# Antibody Fv design against a gammaproteobacterial RNA-binding protein

Target, an RNA-binding protein from Gammaproteobacteria: MIVADNGLTEGVLAELERALNDHELIKVQLRVAEREDRLAAIEALCQSGRAELVQVIGKMALLYRKNPKPNRNLSNVIRHQG

Starting Fv, numbered sequentially along each chain: VH: QVQLVQSGAEVKKPGSSVKVSCKASGGTIRSRPISWVRQAPGQGLEWMGWIIPKYGTANYAQKFQGRVIITADESSNTAYMELNSLKSEDTAVYYCAKGRPEEEYGNGYRLVVVMDIWGQGTMVTVSS VL: DIVLTQTPLSLPVSLGDQASISCRSSQSLLRFNGDTYLHWYLQKPGQSPKLLIYKVSNRASGVPDRFSGSGSGTDFTLKISRVEAEDLGVYFCSQDTFSSPPTFGAGTKLELK

The two are predicted to dock like this:
Amino acid sequence: MIVADNGLTEGVLAELERALNDHELIKVQLRVAEREDRLAAIEALCQSGRAELVQVIGKMALLYRKNPKPNRNLSNVIRHQG
Amino acid sequence: QVQLVQSGAEVKKPGSSVKVSCKASGGTIRSRPISWVRQAPGQGLEWMGWIIPKYGTANYAQKFQGRVIITADESSNTAYMELNSLKSEDTAVYYCAKGRPEEEYGNGYRLVVVMDIWGQGTMVTVSS
Amino acid sequence: DIVLTQTPLSLPVSLGDQASISCRSSQSLLRFNGDTYLHWYLQKPGQSPKLLIYKVSNRASGVPDRFSGSGSGTDFTLKISRVEAEDLGVYFCSQDTFSSPPTFGAGTKLELK
């Protein structure tokens, strides 16, 4: 998913919740120009999504939240574990 | 160096609300986590919630969910905590606190949320 | 929520004593980057809390080297090699693992005998 300079709108937060529930492990591309704002966006996403930060690579953050009842067809953790 | 200055002490009646301000100087809080923590007389510390002002998203401790509203105003460099439906057990000193500078995390960086800089505290007394 | 249990709750000392305070977490505080997010605060009488140690063993700016933190996983210790009068107050451990709300231990009061 993509997060831009206009921030964490209700639409972005709804997409975050759906992506974490469906996929558990997600990549978030931060199209945020200012470095400080980009770092703040990562932390705001983790807080709002109750997600753990797995990794930061440049302008990309990898977020994880376990779903106790995962969808086997959509989960990036279950599908990739084989 | 950032300093946090809070609004003055308040005396409130049960059932009313209080809104405490936390104004920063010496730097912006726009892209920094701001926490609110309270301490009842003679008691320990209790985290209430936090906000990152730029993004306006707040997270609350379950105990306070539905009674607390945490907001921020970037233009005034000020964070706010509002506690509704006050009870005598809400009598406490209320603190705001700012997270530490960034740290390395993989090939990038992240903000550190640990509470480094604290306001002076605001005493809120709830009595009939 | 992650529960932090501090022992002792009260620690009477004489100036110059060594002091040791324990904090035990209900869950591991280790994160993906290999750091452990356990912190220590000191609240002197009538003052705001101040960050003393962050991420187990890192002293905050201006904190004397007589303060040291150690531990791993769920068991952590704050040690003061020689207690001075300015060290008196209440010590709190704290955690912030982000996927869980921050929590504090109940505190340990360091006081004169």

All structures and binding effects described here were predicted by computation rather than measured in a laboratory.

## CDR-L1 and the target's strands

In round 1, bearing light-chain Phe32Tyr, the binder was predicted to bind less strongly. The CDR-L1 phenylalanine had rested against target Glu52 and Val54. Tyrosine traded Val54 for Tyr64 and hydrogen-bonded to Glu52 through its own backbone. In CDR-H3, heavy-chain Glu102 lost target Arg35 and Leu39, and Gly108 lost its backbone hydrogen bond to target Val56. Which shift mattered was unclear.

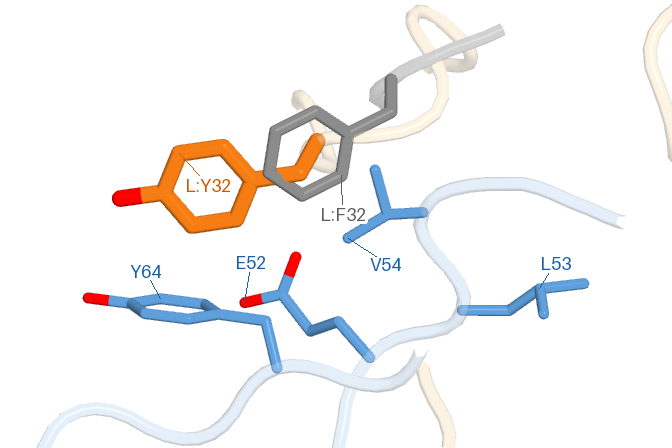
Light-chain Phe32Tyr beside target Glu52, Val54 and Tyr64, with the old side chain gray, the new one orange and target residues blue. The close-ups each come from a single predicted structure, whose polar contacts are dashed; the text goes by what most predictions agree on, which may be fewer bonds.

Judged against the incumbent, round 2's heavy-chain Tyr105Val + light-chain Arg31Tyr diminished predicted binding. Tyr105 in CDR-H3 had hydrogen-bonded to the backbone of target Leu53, whereas the shorter valine made no lasting contact. The new light-chain tyrosine picked up such a bond but could not replace arginine's salt bridge to target Glu52. Either change could have been responsible.

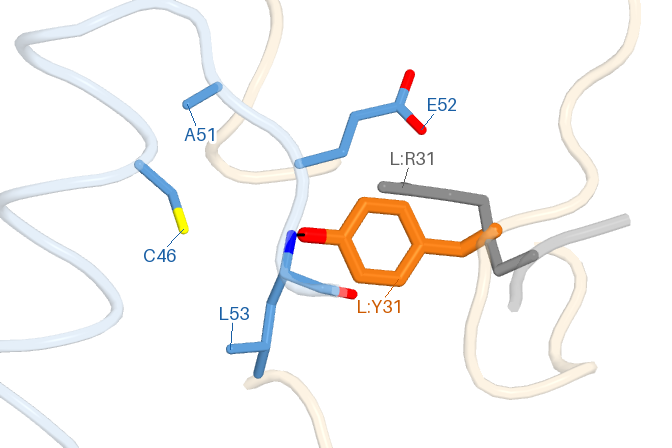
Light-chain Arg31Tyr near target Glu52 and Leu53.

For round 3, heavy-chain Leu111Tyr + light-chain Arg31Lys, the predicted binding verdict was a decline. Leu111 in CDR-H3 had lain against target Leu39, Ala40 and Glu43, but the bulkier tyrosine touched only Glu43. Lysine kept the positive charge yet lost the Glu52 salt bridge, suggesting that arginine's reach or shape mattered, although the changes were not separated.

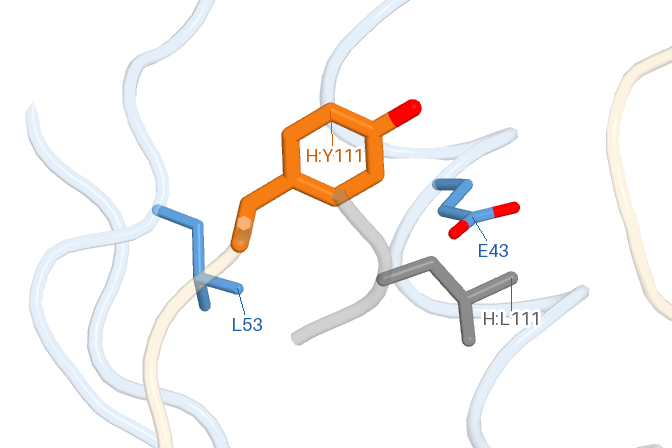
Heavy-chain Leu111Tyr near target Glu43 and Leu53, with the old binder laid onto the new pose.

With heavy-chain Asn59Gln + light-chain Phe32Asn in round 4, the binder was predicted to bind far less strongly. Asn59 in CDR-H2 had packed against target Gln47, which the longer glutamine only grazed. The small, polar light-chain asparagine gave up most of the ring's packing on the target strand, and the CDR-H3 contacts lost in round 1 disappeared again. Thinner packing at both sites plausibly contributed.

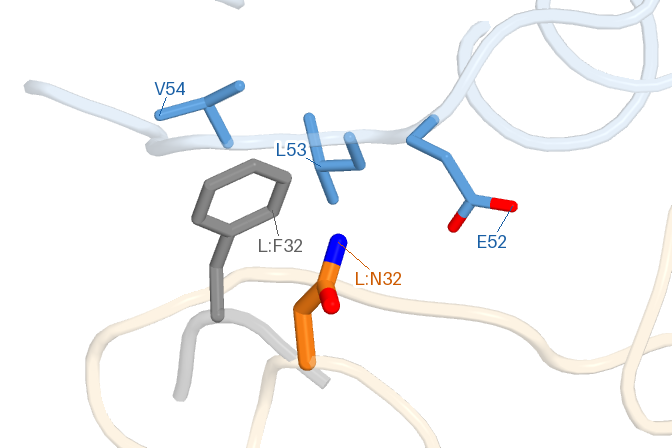
Light-chain Phe32Asn beside target Glu52, Leu53 and Val54.

## The target's helix and its edges

Relative to the incumbent, round 5's heavy-chain Arg30Lys + Tyr109Leu reduced expected binding. Arg30 in CDR-H1 had formed a salt bridge with target Asp37, which lysine scarcely reached, though heavy-chain Lys54 gained one there. Leucine in CDR-H3 only brushed target Arg35 and Leu39, where the tyrosine had packed. Neither loss could be singled out.

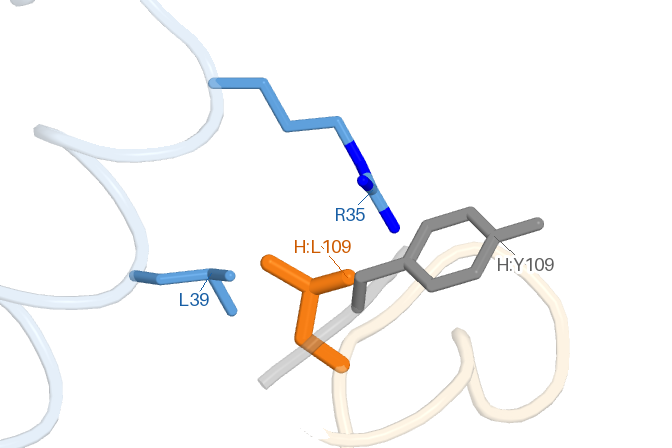
Heavy-chain Tyr109Leu beside target Arg35 and Leu39.

Round 6 tested light-chain Phe98His, and the computed verdict was about steady. The CDR-L3 phenylalanine had hardly touched target Glu43 and Cys46, while the polar histidine hydrogen-bonded to Glu43 and packed on Cys46. The salt bridge to target Arg35 passed from heavy-chain Glu102 to Glu103, and Gly108 lost its bond to target Val56. Gains and losses may have cancelled, and the starting design remained the incumbent.

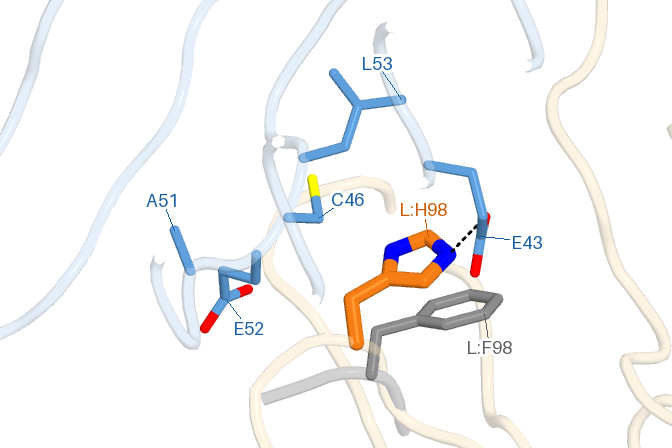
Light-chain Phe98His near target Glu43 and Cys46.

Bearing heavy-chain Lys54Arg + light-chain Phe98His in round 7, the binder was predicted to bind more strongly. Lys54 in CDR-H2 had merely packed against target Asp37. Arginine, whose guanidinium group can donate hydrogen bonds in several directions, added a salt bridge there and a bond to the backbone of target Asp5. Histidine again bonded to Glu43 and also reached Gln47. Since it had been neutral alone, the gain probably came from arginine or from the pairing. Both changes were carried forward.

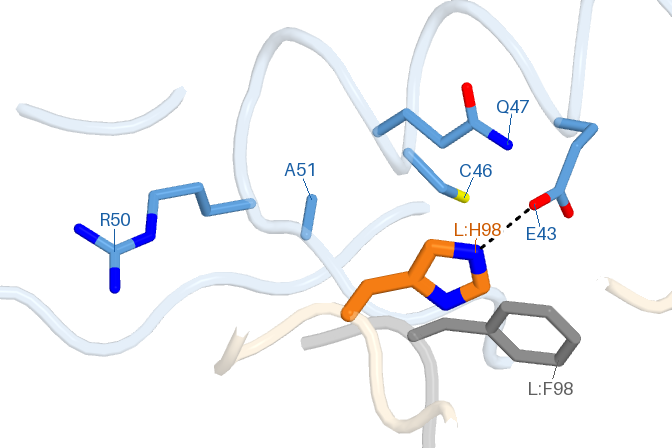
Light-chain Phe98His among target Glu43, Cys46 and Gln47.

Against this new incumbent, round 8's light-chain Ser99Tyr made little difference to predicted binding. The CDR-L3 serine had just skimmed target Arg50, whereas the large ring spread across Arg50, Ala51 and Glu52. However, heavy-chain Asn59 and light-chain His98 both left target Gln47, possibly offsetting the added surface. Serine stayed.

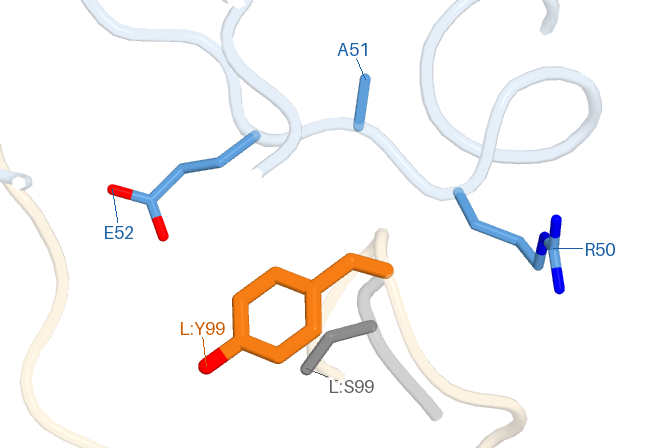
Light-chain Ser99Tyr beside target Arg50, Ala51 and Glu52.

The modelled verdict on heavy-chain Tyr109Asn in round 9 was essentially unchanged binding. Tyrosine had packed against target Arg35, Leu39 and Val56, while asparagine made only glancing contact with Ile42, Leu53 and Val56. The ring therefore seemed dispensable in this design, though the contacts did not explain why. The change was not kept.

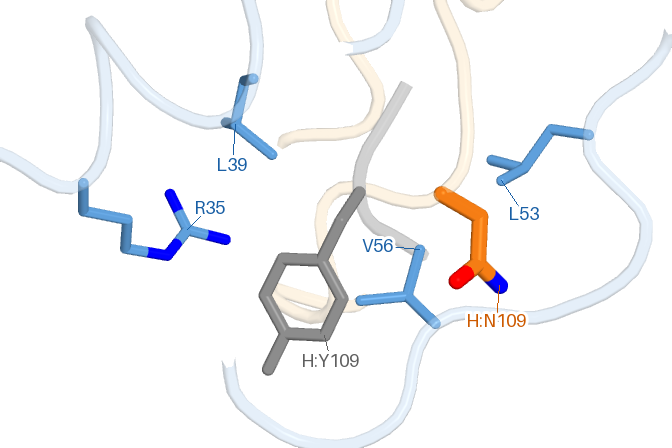
Heavy-chain Tyr109Asn near target Arg35, Leu39, Leu53 and Val56.

With heavy-chain Tyr55Leu + light-chain His98Asp in round 10, the binder was expected to bind much less strongly. Tyr55 in CDR-H2 had spanned target Gly7, Leu8, Asp37, Ala40 and Ala41 and hydrogen-bonded to the Asp37 backbone. Leucine retained only Ala40, and nearby heavy-chain Ile52 and Arg54 lost contacts too. Aspartate gained a bond to the target Leu53 backbone but lost the one to Glu43, and it placed negative charge near target Glu52. Lost packing and repulsion may both have counted.

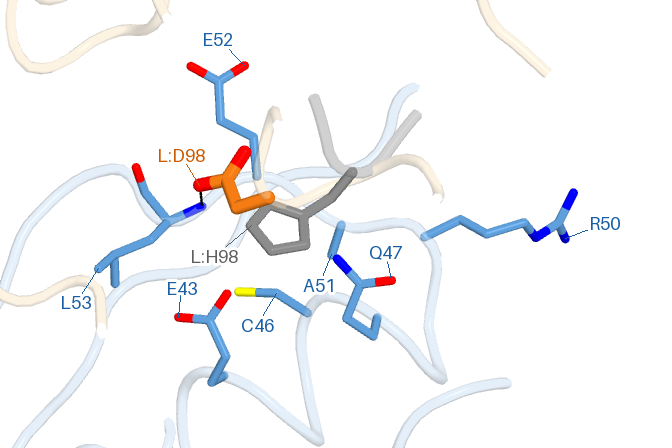
Light-chain His98Asp among target Glu43, Cys46, Glu52 and Leu53.

Compared with the incumbent, round 11's heavy-chain Arg32Met + Ile52Arg sharply diminished predicted binding. Arg32 in CDR-H1 had formed a salt bridge with target Glu36, and Ile52 in CDR-H2 had sat on target Ala40, Glu43 and Ala44. The new complex could not be placed reliably, so its contacts were unknown. Removing a charge pair and crowding a long, charged side chain against small alanines were both plausible causes.

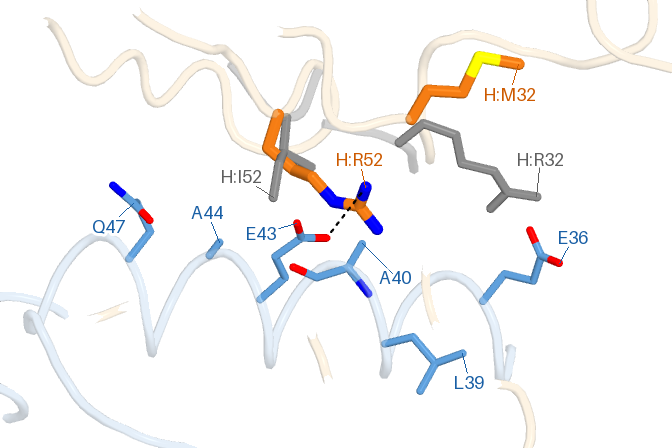
Heavy-chain Ile52Arg and Arg32Met with target Glu36, Ala40, Glu43 and Ala44.

## The rim near target Arg35 and Val54

For round 12, heavy-chain Glu104Asp + light-chain Asn33Asp, the predicted verdict was roughly level. Glu104 in CDR-H3 had only grazed target Arg35, as Asn33 in CDR-L1 had target Leu53 and Val54. Neither aspartate held a persistent contact, so there had probably been little to lose. The incumbent stood.

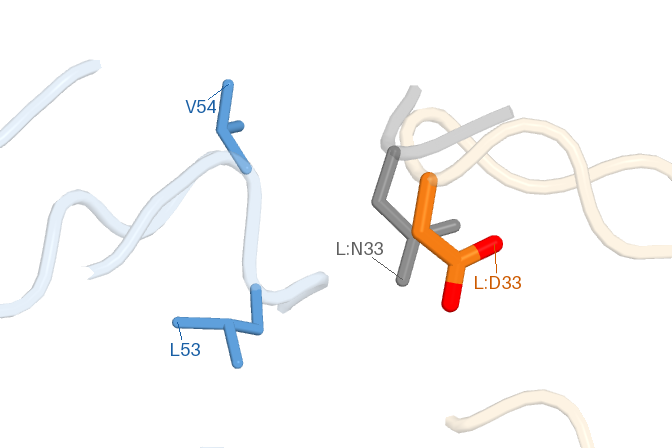
Light-chain Asn33Asp near target Leu53 and Val54.

## CDR-H2, CDR-H1 and the surface around target Ala40

Bearing heavy-chain Tyr55Ile in round 13, the binder was predicted to bind less strongly. Isoleucine packed against target Leu8, Ala40, Ala41 and Ala44 but lacked tyrosine's contact with Gly7 and its hydrogen bond to the Asp37 backbone. Together with round 10, this suggested that a nonpolar side chain was not enough here, and that the broad ring, the hydroxyl or both mattered.

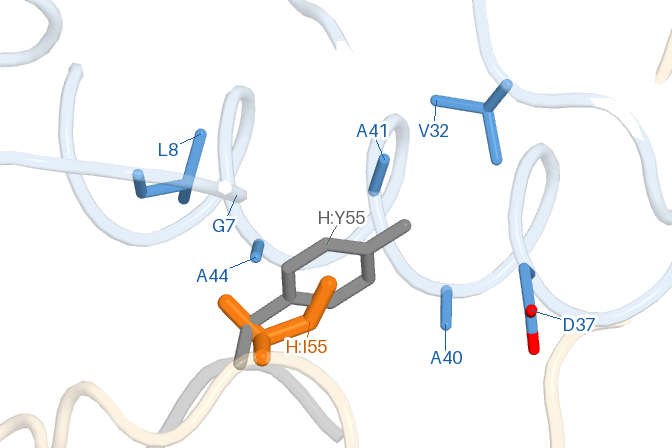
Heavy-chain Tyr55Ile among target Gly7, Leu8, Asp37, Ala40 and Ala41.

Judged against the incumbent, round 14's heavy-chain Ser31Thr improved predicted binding. The CDR-H1 serine had touched target Glu36 and hydrogen-bonded to Asp37. Threonine bonded to Glu36 instead and packed against both Glu36 and Ala40. Its extra methyl group probably supplied a closer fit to the helix while preserving a hydroxyl for the acidic surface. The change was carried forward.

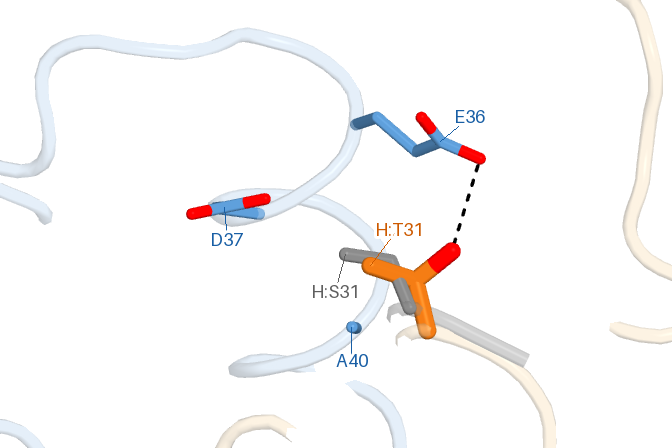
Heavy-chain Ser31Thr beside target Glu36, Asp37 and Ala40.

## CDR-H3 and CDR-L1 along the strands

In round 15, heavy-chain Gly108Glu + light-chain Phe32Ile, the computed verdict was about steady. Gly108 by then hardly met target Val56, and glutamate found no stable partner. Isoleucine preserved phenylalanine's backbone hydrogen bond to target Glu52 and its packing on Glu52 and Tyr64, and added Val54. A nonpolar side chain apparently sufficed in this pairing, but neither change was kept.

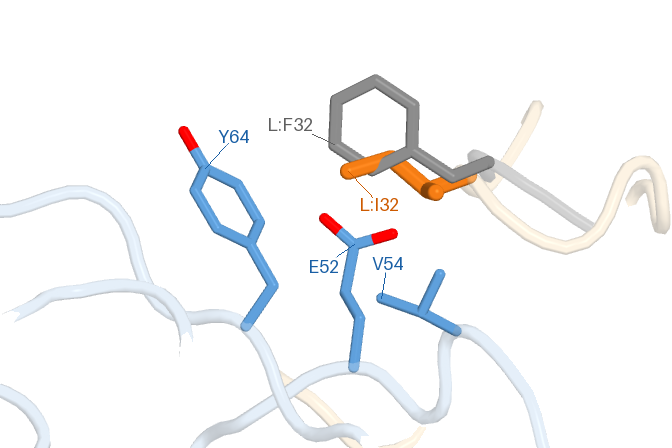
Light-chain Phe32Ile beside target Glu52, Val54 and Tyr64.

## What the target wants from a binder

The best design carried heavy-chain Ser31Thr + Lys54Arg and light-chain Phe98His. It was predicted to bind better than the start, with a confidently modelled interface.

Final Fv: VH: QVQLVQSGAEVKKPGSSVKVSCKASGGTIRTRPISWVRQAPGQGLEWMGWIIPRYGTANYAQKFQGRVIITADESSNTAYMELNSLKSEDTAVYYCAKGRPEEEYGNGYRLVVVMDIWGQGTMVTVSS VL: DIVLTQTPLSLPVSLGDQASISCRSSQSLLRFNGDTYLHWYLQKPGQSPKLLIYKVSNRASGVPDRFSGSGSGTDFTLKISRVEAEDLGVYFCSQDTHSSPPTFGAGTKLELK

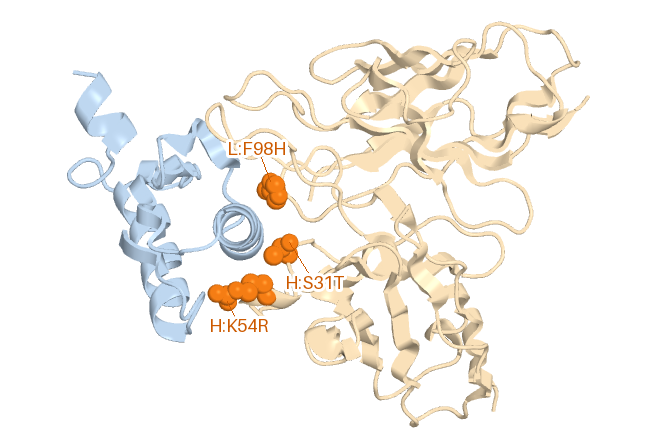
The final complex, with the target pale blue, the binder pale orange and side chains differing from the start as orange spheres.

The predictions favored positive charge and hydrogen-bond donors facing the target's acidic residues. Heavy-chain Arg30 and Arg54 paired with target Asp37, heavy-chain Arg32 and Thr31 with Glu36, and light-chain Arg31 with Glu52. Light-chain His98 bonded to target Glu43, although it brought no predicted gain alone.

On the helix face, they favored tyrosine at heavy-chain position 55 and retaining the nonpolar heavy-chain Trp50, Ile52 and Leu111, though Trp50 was never varied and the others only in pairs. Light-chain position 32 appeared suited to phenylalanine or isoleucine against the strands. Heavy-chain positions 104, 108 and 109 and light-chain positions 33 and 99 accepted some changes without benefit.

The clearest changes to avoid were an aliphatic residue at heavy-chain position 55 and tyrosine at light-chain position 32. Paired changes also cautioned against replacing the salt-bridging arginines, even with lysine, enlarging heavy-chain Ile52 or Leu111, or placing aspartate at light-chain position 98 beside the target's glutamates.